# Fitting a helical minibinder to a DUF1127 protein

A surface that mixes exposed hydrocarbon with charged and hydrogen-bonding groups poses a chemical problem: a binder must cover the nonpolar parts without leaving the polar ones deprived of both water and partners. Such a site occurs on the target here, a DUF1127 domain-containing protein from Bradyrhizobium.

Target sequence: MSSAIELIVDGYARLKDRQSLEELRMHRRRLAVDLKARTGFDCRWSIAQVEQDIAVIEAGLETLSSPADRGQLPSQPIRRFAARA

Starting binder, 93 residues: QSIKEFLIEQFKDYVEFVVSLVSDEEDRKEFEKKGDKFVEKFEKKIDEFEPFVEDVDNDGGVDVDEEEFYEIFFLKEQDKFMYYFAKYLIDRQ

Backbone model:
């Protein structure tokens, strides 16, 4: 069963909404810093969850920068323009 | 600042952040209203929550770490709200 964060990241990746994923990663990173800086209470469970969320988000961002997105020139001759300028 | 107050602040920030990810203005207002209700429910439950029964001694068993209990509750409530948002993203496609 997928977690809620996995579903959200997959949704944004399918929409190719890199900006939302980057904002989500930044928010999660700031939360992790705040949780780790707290000295009166050890937020181990929350830190572990947030770090896992970050890993999920980073995996989603990686799919948006995958070789399929950049190196979309397989061996077949793709002539999108048919030599028209 | 107590762990309760800290987690309430984190929950509010999380809800506001998720609402900000909703691009459609009308949908965002709906999520803001739902988010406000989730926050109110969270504040009420965590404030009225009694992690120990009234006779708080070791006669009935080992108490769960109070702070871990609040963390687990916090994570569960975040998950519920995130599920509603995930469903919204899927439906909107």

Helix 1 of the binder runs along the target from Glu23 to the loop residue Phe41. Helix 3 meets the target's Phe41, Trp45 and Ser46 at one end, and its helical Ala4, Leu7, Ile8 and Tyr12 at the other.

All structures and binding changes described here are computed, not measured. Each trial mutates the best design so far, called the reference.

## Trial 1: Gln1 to Tyr, Phe6 to Gln

Changing glutamine 1 to tyrosine and phenylalanine 6 to glutamine is predicted to be detrimental to binding. In the reference, the Gln1 backbone hydrogen-bonds to target Arg38, and Phe6 rests against target Leu35 and Arg38. The variant cannot be placed reliably, so lost aromatic packing is only a plausible cause.

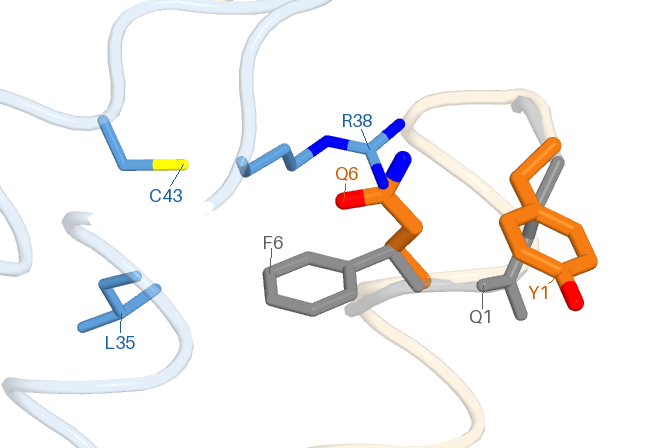
Positions 1 and 6 overlaid on the reference pose, with old Gln and Phe gray, new Tyr and Gln orange, and target Leu35, Arg38 and Cys43 blue. The close-ups each come from a single predicted structure, whose polar contacts are dashed; the discussion ignores those that don't recur across predictions.

## Trial 2: Glu71 to Tyr, Gln78 to Asn, Ala86 to Pro

Engineered into the reference, glutamate 71 to tyrosine, glutamine 78 to asparagine and alanine 86 to proline greatly loosen predicted binding. Beforehand, Glu71 hydrogen-bonds to target Ser46, Gln78 grazes target Arg28, and Ala86 meets target Leu7. No dependable complex emerges. Proline, lacking an amide hydrogen, may disrupt helix 3, though its effect is not isolated.

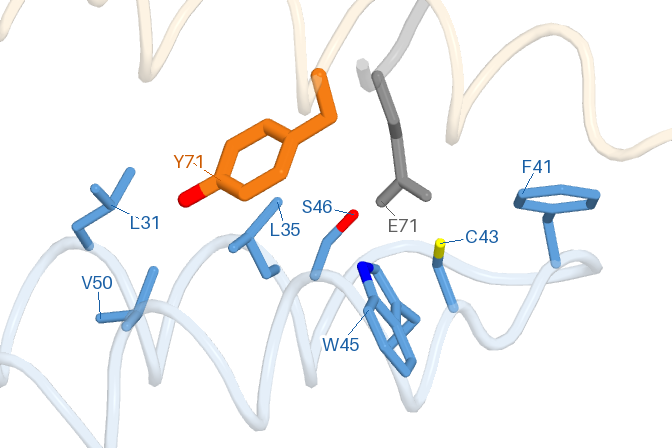
Glutamate 71 to tyrosine, with target Phe41, Cys43, Trp45 and Ser46.

## Trial 3: Met82 to Leu, Ala86 to Phe

With methionine 82 to leucine and alanine 86 to phenylalanine, modelled target engagement is comparable to the reference. Both helix 3 positions keep their partners, while Leu82 adds target Ile5 and Phe86 adds target Ile8. However, binder Leu89 loses Ile8 and binder Leu75 loses target Trp45. Gains and losses may cancel, and the reference stands.

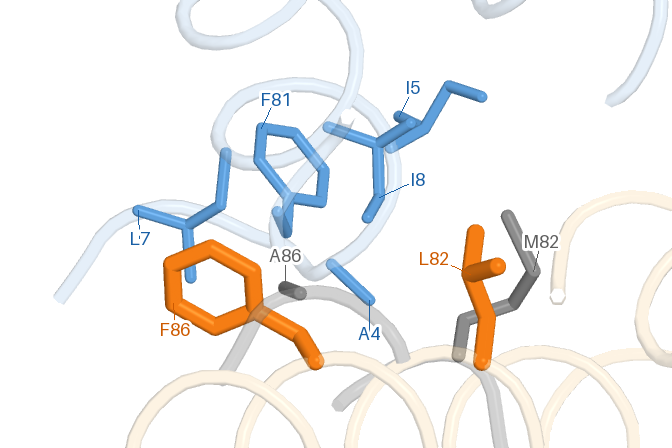
Methionine 82 to leucine and alanine 86 to phenylalanine, with target Ala4, Ile5, Leu7 and Ile8.

## Trial 4: Phe6 to Gly, Glu67 to Asp, Tyr83 to Trp

Against the reference, phenylalanine 6 to glycine, glutamate 67 to aspartate and tyrosine 83 to tryptophan lower predicted affinity. The new contacts are uncertain. Glycine removes the ring covering target Leu35, aspartate shortens a side chain touching target Phe41, and tryptophan replaces a hydrogen-bond partner of the target's Ser2 backbone. Any of these could contribute.

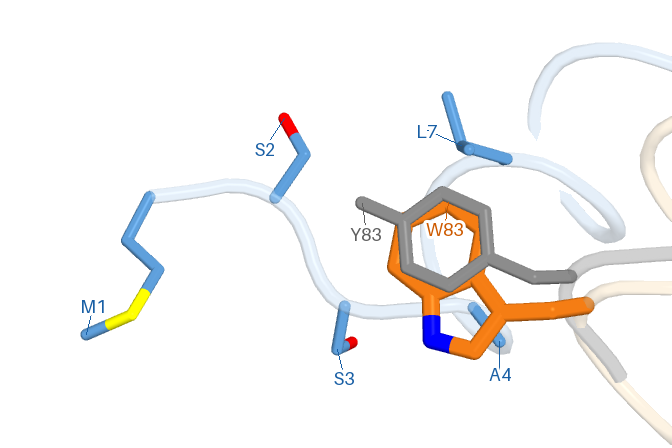
Tyrosine 83 to tryptophan, with target Ser2, Ala4 and Leu7.

## Trial 5: Ile3 to Ala, Glu68 to Met, Leu75 to Ile

Together, isoleucine 3 to alanine, glutamate 68 to methionine and leucine 75 to isoleucine are expected to be neutral for binding. Ala3 still touches target Phe41, Met68 still meets target Trp45, and Ile75 adds target Ser46 to Trp45 and Gln49. Keeping the same partners may explain the tolerance. The mutations are not carried forward.

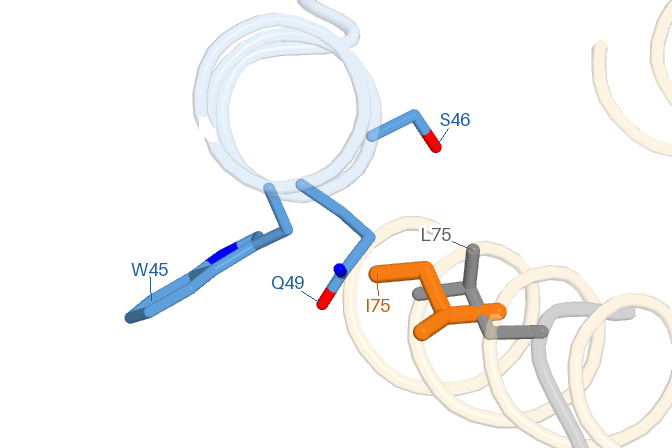
Leucine 75 to isoleucine, with target Trp45, Ser46 and Gln49.

## Trial 6: Asp13 to Tyr, Glu67 to Lys, Met82 to Ile

Introducing aspartate 13 to tyrosine, glutamate 67 to lysine and methionine 82 to isoleucine sharply loosens computed binding. The original residues hydrogen-bond to target His27, touch target Phe41, and cover target Ala4 and Ile8, respectively. Without a trustworthy new pose, a lost hydrogen bond, reversed charge and awkward branching all remain possible causes.

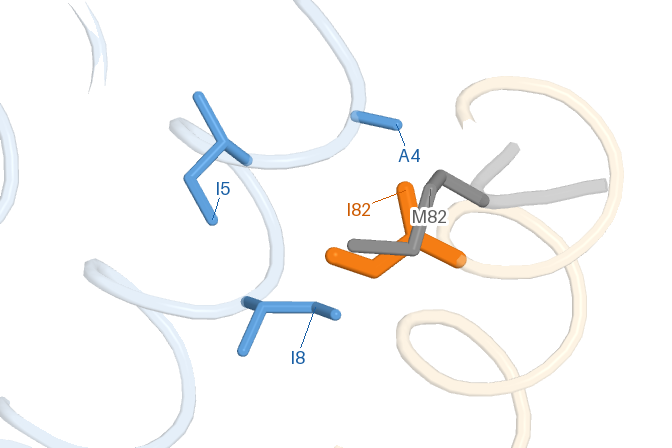
Methionine 82 to isoleucine, with target Ala4, Ile5 and Ile8.

## Trial 7: Leu21 to Tyr

The predicted effect of leucine 21 to tyrosine is reduced target engagement. Leu21, in helix 1, only brushes target Tyr12 and Glu23, and the variant's placement is unresolved. The larger ring may not fit, but such light contacts do not explain the loss.

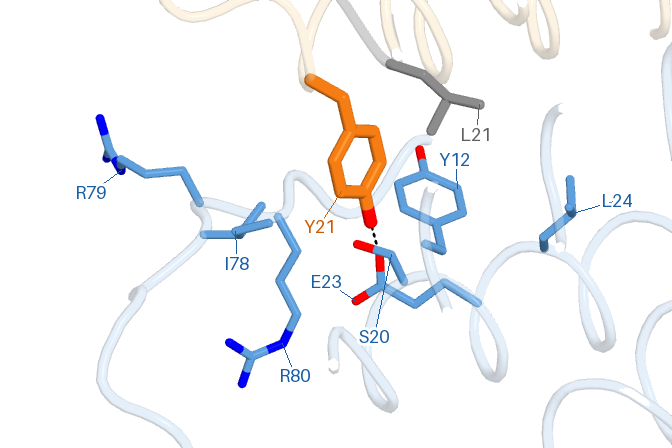
Leucine 21 to tyrosine, with target Tyr12, Ser20, Glu23 and Leu24.

## Trial 8: Glu67 to Asp, Glu71 to Asn, Leu75 to Ile

With the reference as baseline, glutamate 67 to aspartate, glutamate 71 to asparagine and leucine 75 to isoleucine greatly raise predicted affinity. Asp67 and Asn71 retain their predecessors' contacts, including the hydrogen bonds from position 71 to target Ser46, and each gains a hydrogen bond to the backbone of target Asp42. Ile75 again reaches Ser46, and binder Tyr70 now meets target Phe41.

Shorter polar side chains plausibly let helix 3 settle against the target's loop and satisfy its backbone. Asp67 and Ile75 appear in earlier combinations without benefit, which hints at Asn71 but does not isolate it. All three enter the reference.

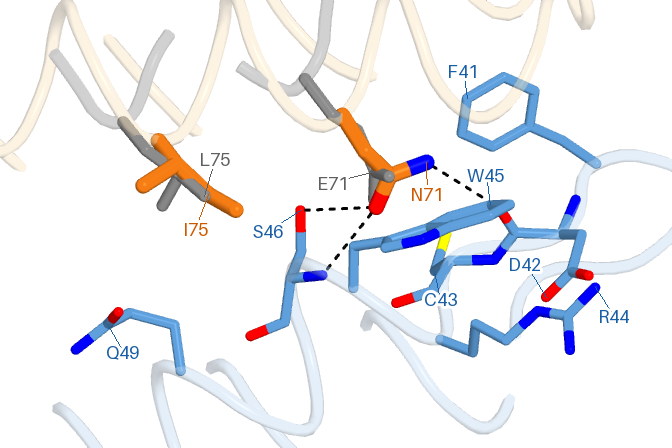
Glutamate 71 to asparagine and leucine 75 to isoleucine, with target Asp42, Trp45, Ser46 and Gln49.

## Trial 9: Phe17 to Tyr, Tyr70 to Met, Phe85 to Trp

Changing phenylalanine 17 to tyrosine, tyrosine 70 to methionine and phenylalanine 85 to tryptophan is predicted to be highly detrimental. Tyr17 gains a hydrogen bond to the target's Leu24 backbone but leaves target Glu23. Trp85 also reaches Leu24, while Met70 lacks tyrosine's steady contact with target Phe41. The additions apparently cannot repay the lost packing.

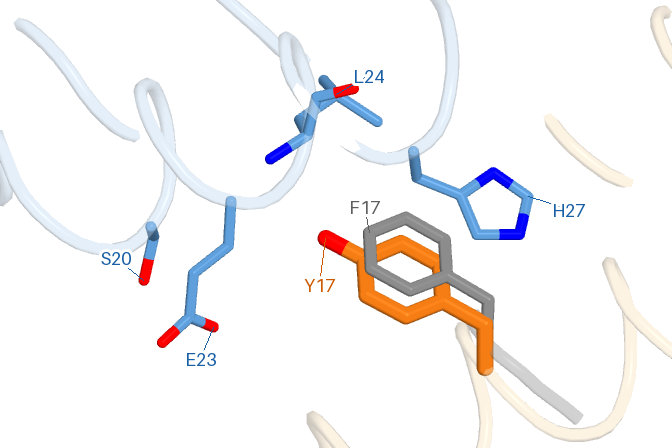
Phenylalanine 17 to tyrosine, with target Glu23, Leu24 and His27.

## Trial 10: Asp79 to Gln, Ala86 to Pro

Built into the reference, aspartate 79 to glutamine and alanine 86 to proline greatly loosen modelled binding. Asp79 scarcely reaches target Ala4, whereas Ala86 sits against target Leu7 and Ile8. The variant has no well-defined pose. Both proline-containing designs fare badly, strengthening the inference that helix 3 must stay regular here.

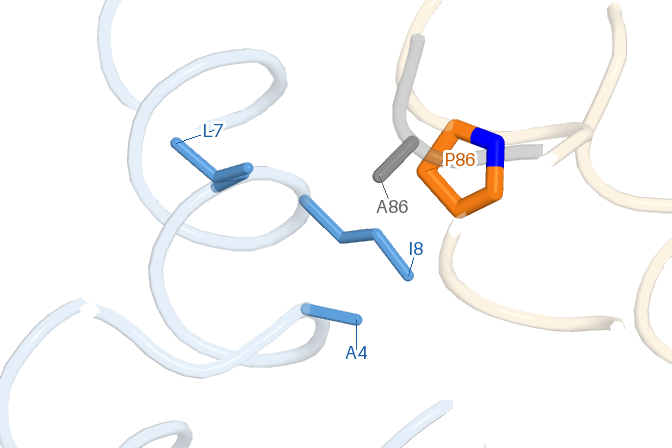
Alanine 86 to proline, with target Ala4, Leu7 and Ile8.

## Trial 11: Glu68 to Leu, Gln78 to Glu, Met82 to Arg

After glutamate 68 to leucine, glutamine 78 to glutamate and methionine 82 to arginine, predicted engagement is much reduced. In the reference, Glu68 touches target Trp45, Gln78 hydrogen-bonds to target Arg28, and Met82 covers target Ala4, Ile5 and Ile8. Burying arginine's charge on that nonpolar patch is probably costly, but no reliable structure confirms this.

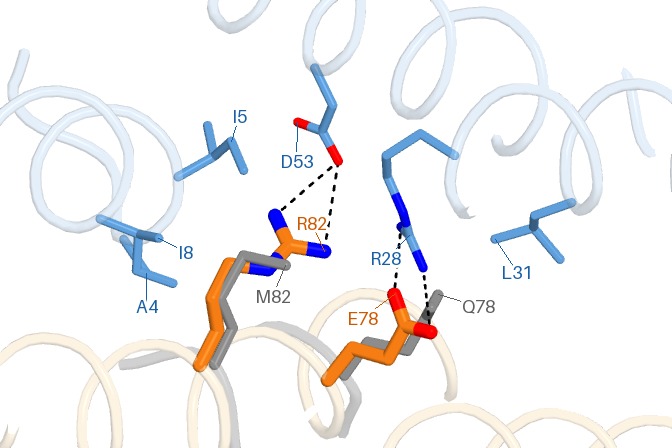
Methionine 82 to arginine and glutamine 78 to glutamate, with target Ala4, Ile5, Ile8 and Arg28.

## Trial 12: Gln10 to Leu

Relative to the reference, glutamine 10 to leucine raises predicted affinity. This helix 1 position keeps target Leu31 and adds target Asp34. Nearby, binder Phe6 and Leu7 gain target Phe41, and binder Phe74 gains Leu31. The single mutation earns the credit, probably because hydrocarbon covers Leu31 without the cost of stripping water from an amide. Leu10 is carried forward.

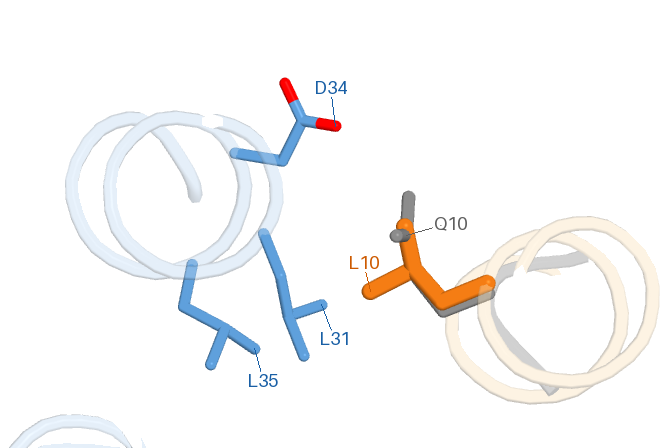
Glutamine 10 to leucine, with target Leu31, Asp34 and Leu35.

## Trial 13: Leu10 to Asp, Asp13 to Phe

Together, leucine 10 to aspartate and aspartate 13 to phenylalanine are expected to be strongly detrimental to binding. The resulting geometry is uncertain. Aspartate would bring negative charge beside target Leu31 and Asp34, and phenylalanine cannot replace the side-chain hydrogen bonding available to target His27.

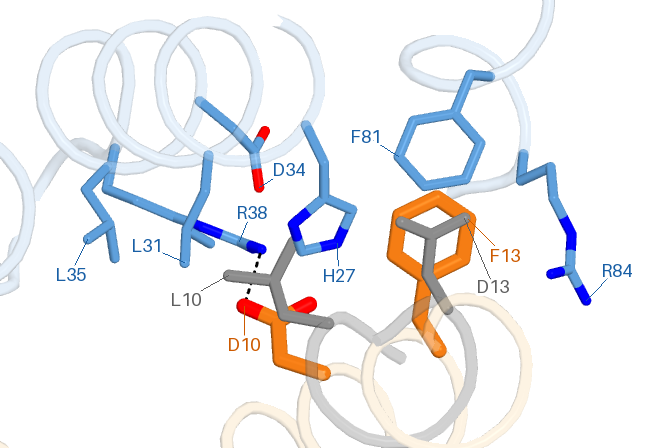
Leucine 10 to aspartate and aspartate 13 to phenylalanine, with target His27, Leu31 and Asp34.

## Trial 14: Phe6 to Met, Leu10 to Arg

Engineered into the reference, phenylalanine 6 to methionine and leucine 10 to arginine sharply loosen predicted binding. Arg10 keeps leucine's partners and even forms a salt bridge with target Asp34, but binder positions 6 and 7 both lose target Phe41. An ion pair competing with water may be poor compensation for nonpolar packing.

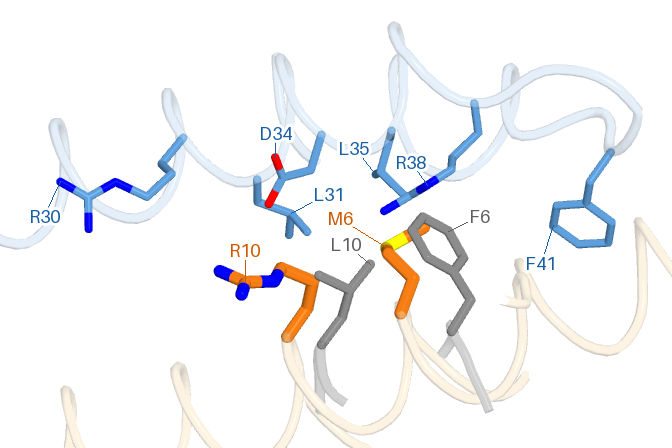
Phenylalanine 6 to methionine and leucine 10 to arginine, with target Leu31, Asp34, Leu35 and Phe41.

## Trial 15: Asn71 to Leu, Phe74 to Tyr

With asparagine 71 to leucine and phenylalanine 74 to tyrosine, computed engagement falls far below the reference. No convincing complex is available to inspect. Leucine's side chain cannot reproduce asparagine's hydrogen bonds to target Asp42 and Ser46, and tyrosine adds a hydroxyl to a ring that lies against target Leu31. Either could be responsible.

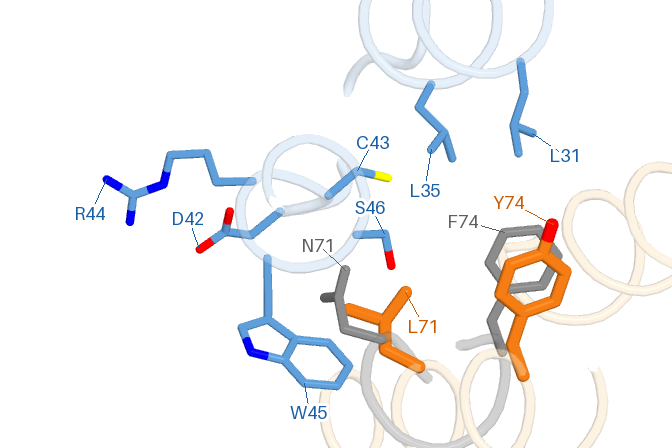
Asparagine 71 to leucine and phenylalanine 74 to tyrosine, with target Leu31, Asp42, Trp45 and Ser46.

## Trial 16: Asp65 to Asn, Glu68 to Lys

Against the reference, aspartate 65 to asparagine and glutamate 68 to lysine raise predicted affinity. Neither acidic residue holds a steady contact in the reference. Afterwards, Lys68 in helix 3 lies against target Trp45, which the binder's loop residue Asn65 lightly touches. Lysine's long, positively charged side chain suits an indole ring, and reduced negative charge near target Asp42 may also help. Both mutations are kept, their separate contributions unknown.

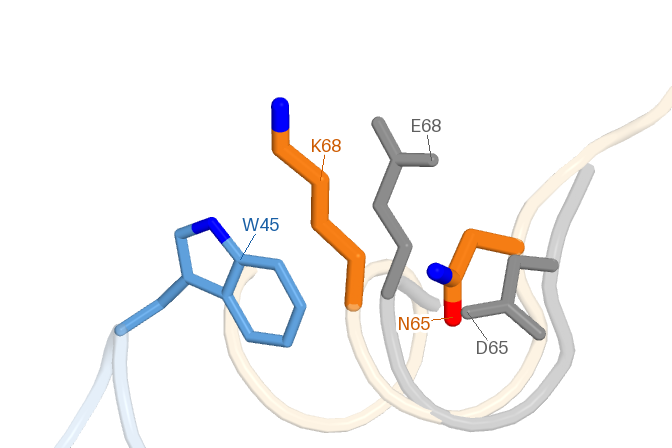
Aspartate 65 to asparagine and glutamate 68 to lysine, with target Trp45.

## What the target wants from a binder

The best design combines Leu10, Asn65, Asp67, Lys68, Asn71 and Ile75 from trials 8, 12 and 16. It is predicted to bind far better than the start, through a confidently modelled interface.

Final sequence: QSIKEFLIELFKDYVEFVVSLVSDEEDRKEFEKKGDKFVEKFEKKIDEFEPFVEDVDNDGGVDVNEDKFYNIFFIKEQDKFMYYFAKYLIDRQ

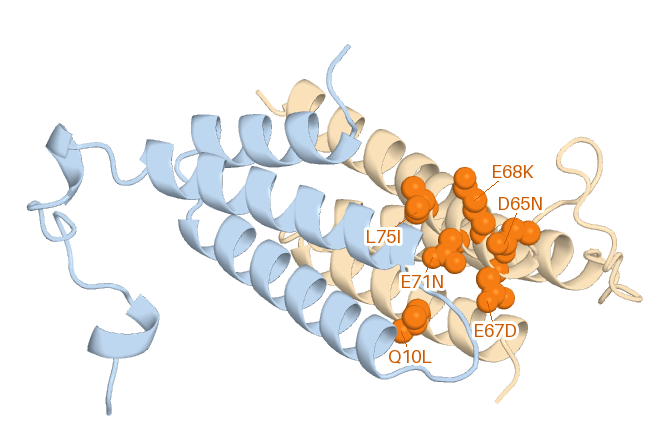
The final complex, with the target pale blue, the binder pale orange and the mutated side chains as orange spheres.

Along helix 1, the predictions favor nonpolar coverage: phenylalanine at position 6 against target Leu35 and Phe41, leucine at 10 against target Leu31, and phenylalanine at 17 against target Leu24. Binder Asp13 supplies a hydrogen bond to target His27.

Early in helix 3, they favor short polar residues, Asp67 and Asn71, that bond to the target's Asp42 backbone, with Asn71 also holding target Ser46. Around them, Lys68 meets target Trp45, Tyr70 meets target Phe41, and Ile75 meets target Gln49. Farther along, largely hydrophobic side chains at 82, 83, 85, 86 and 89 cover the target from Ala4 to Tyr12, with some latitude in size at 86.

The predictions disfavor tyrosine at binder position 21. Less certainly, because the evidence comes from combined mutations, they argue against charge at 10 or 82, proline at 86, loss of the rings at 6 or 70, and bulky hydrophobic replacements at 13 or 71.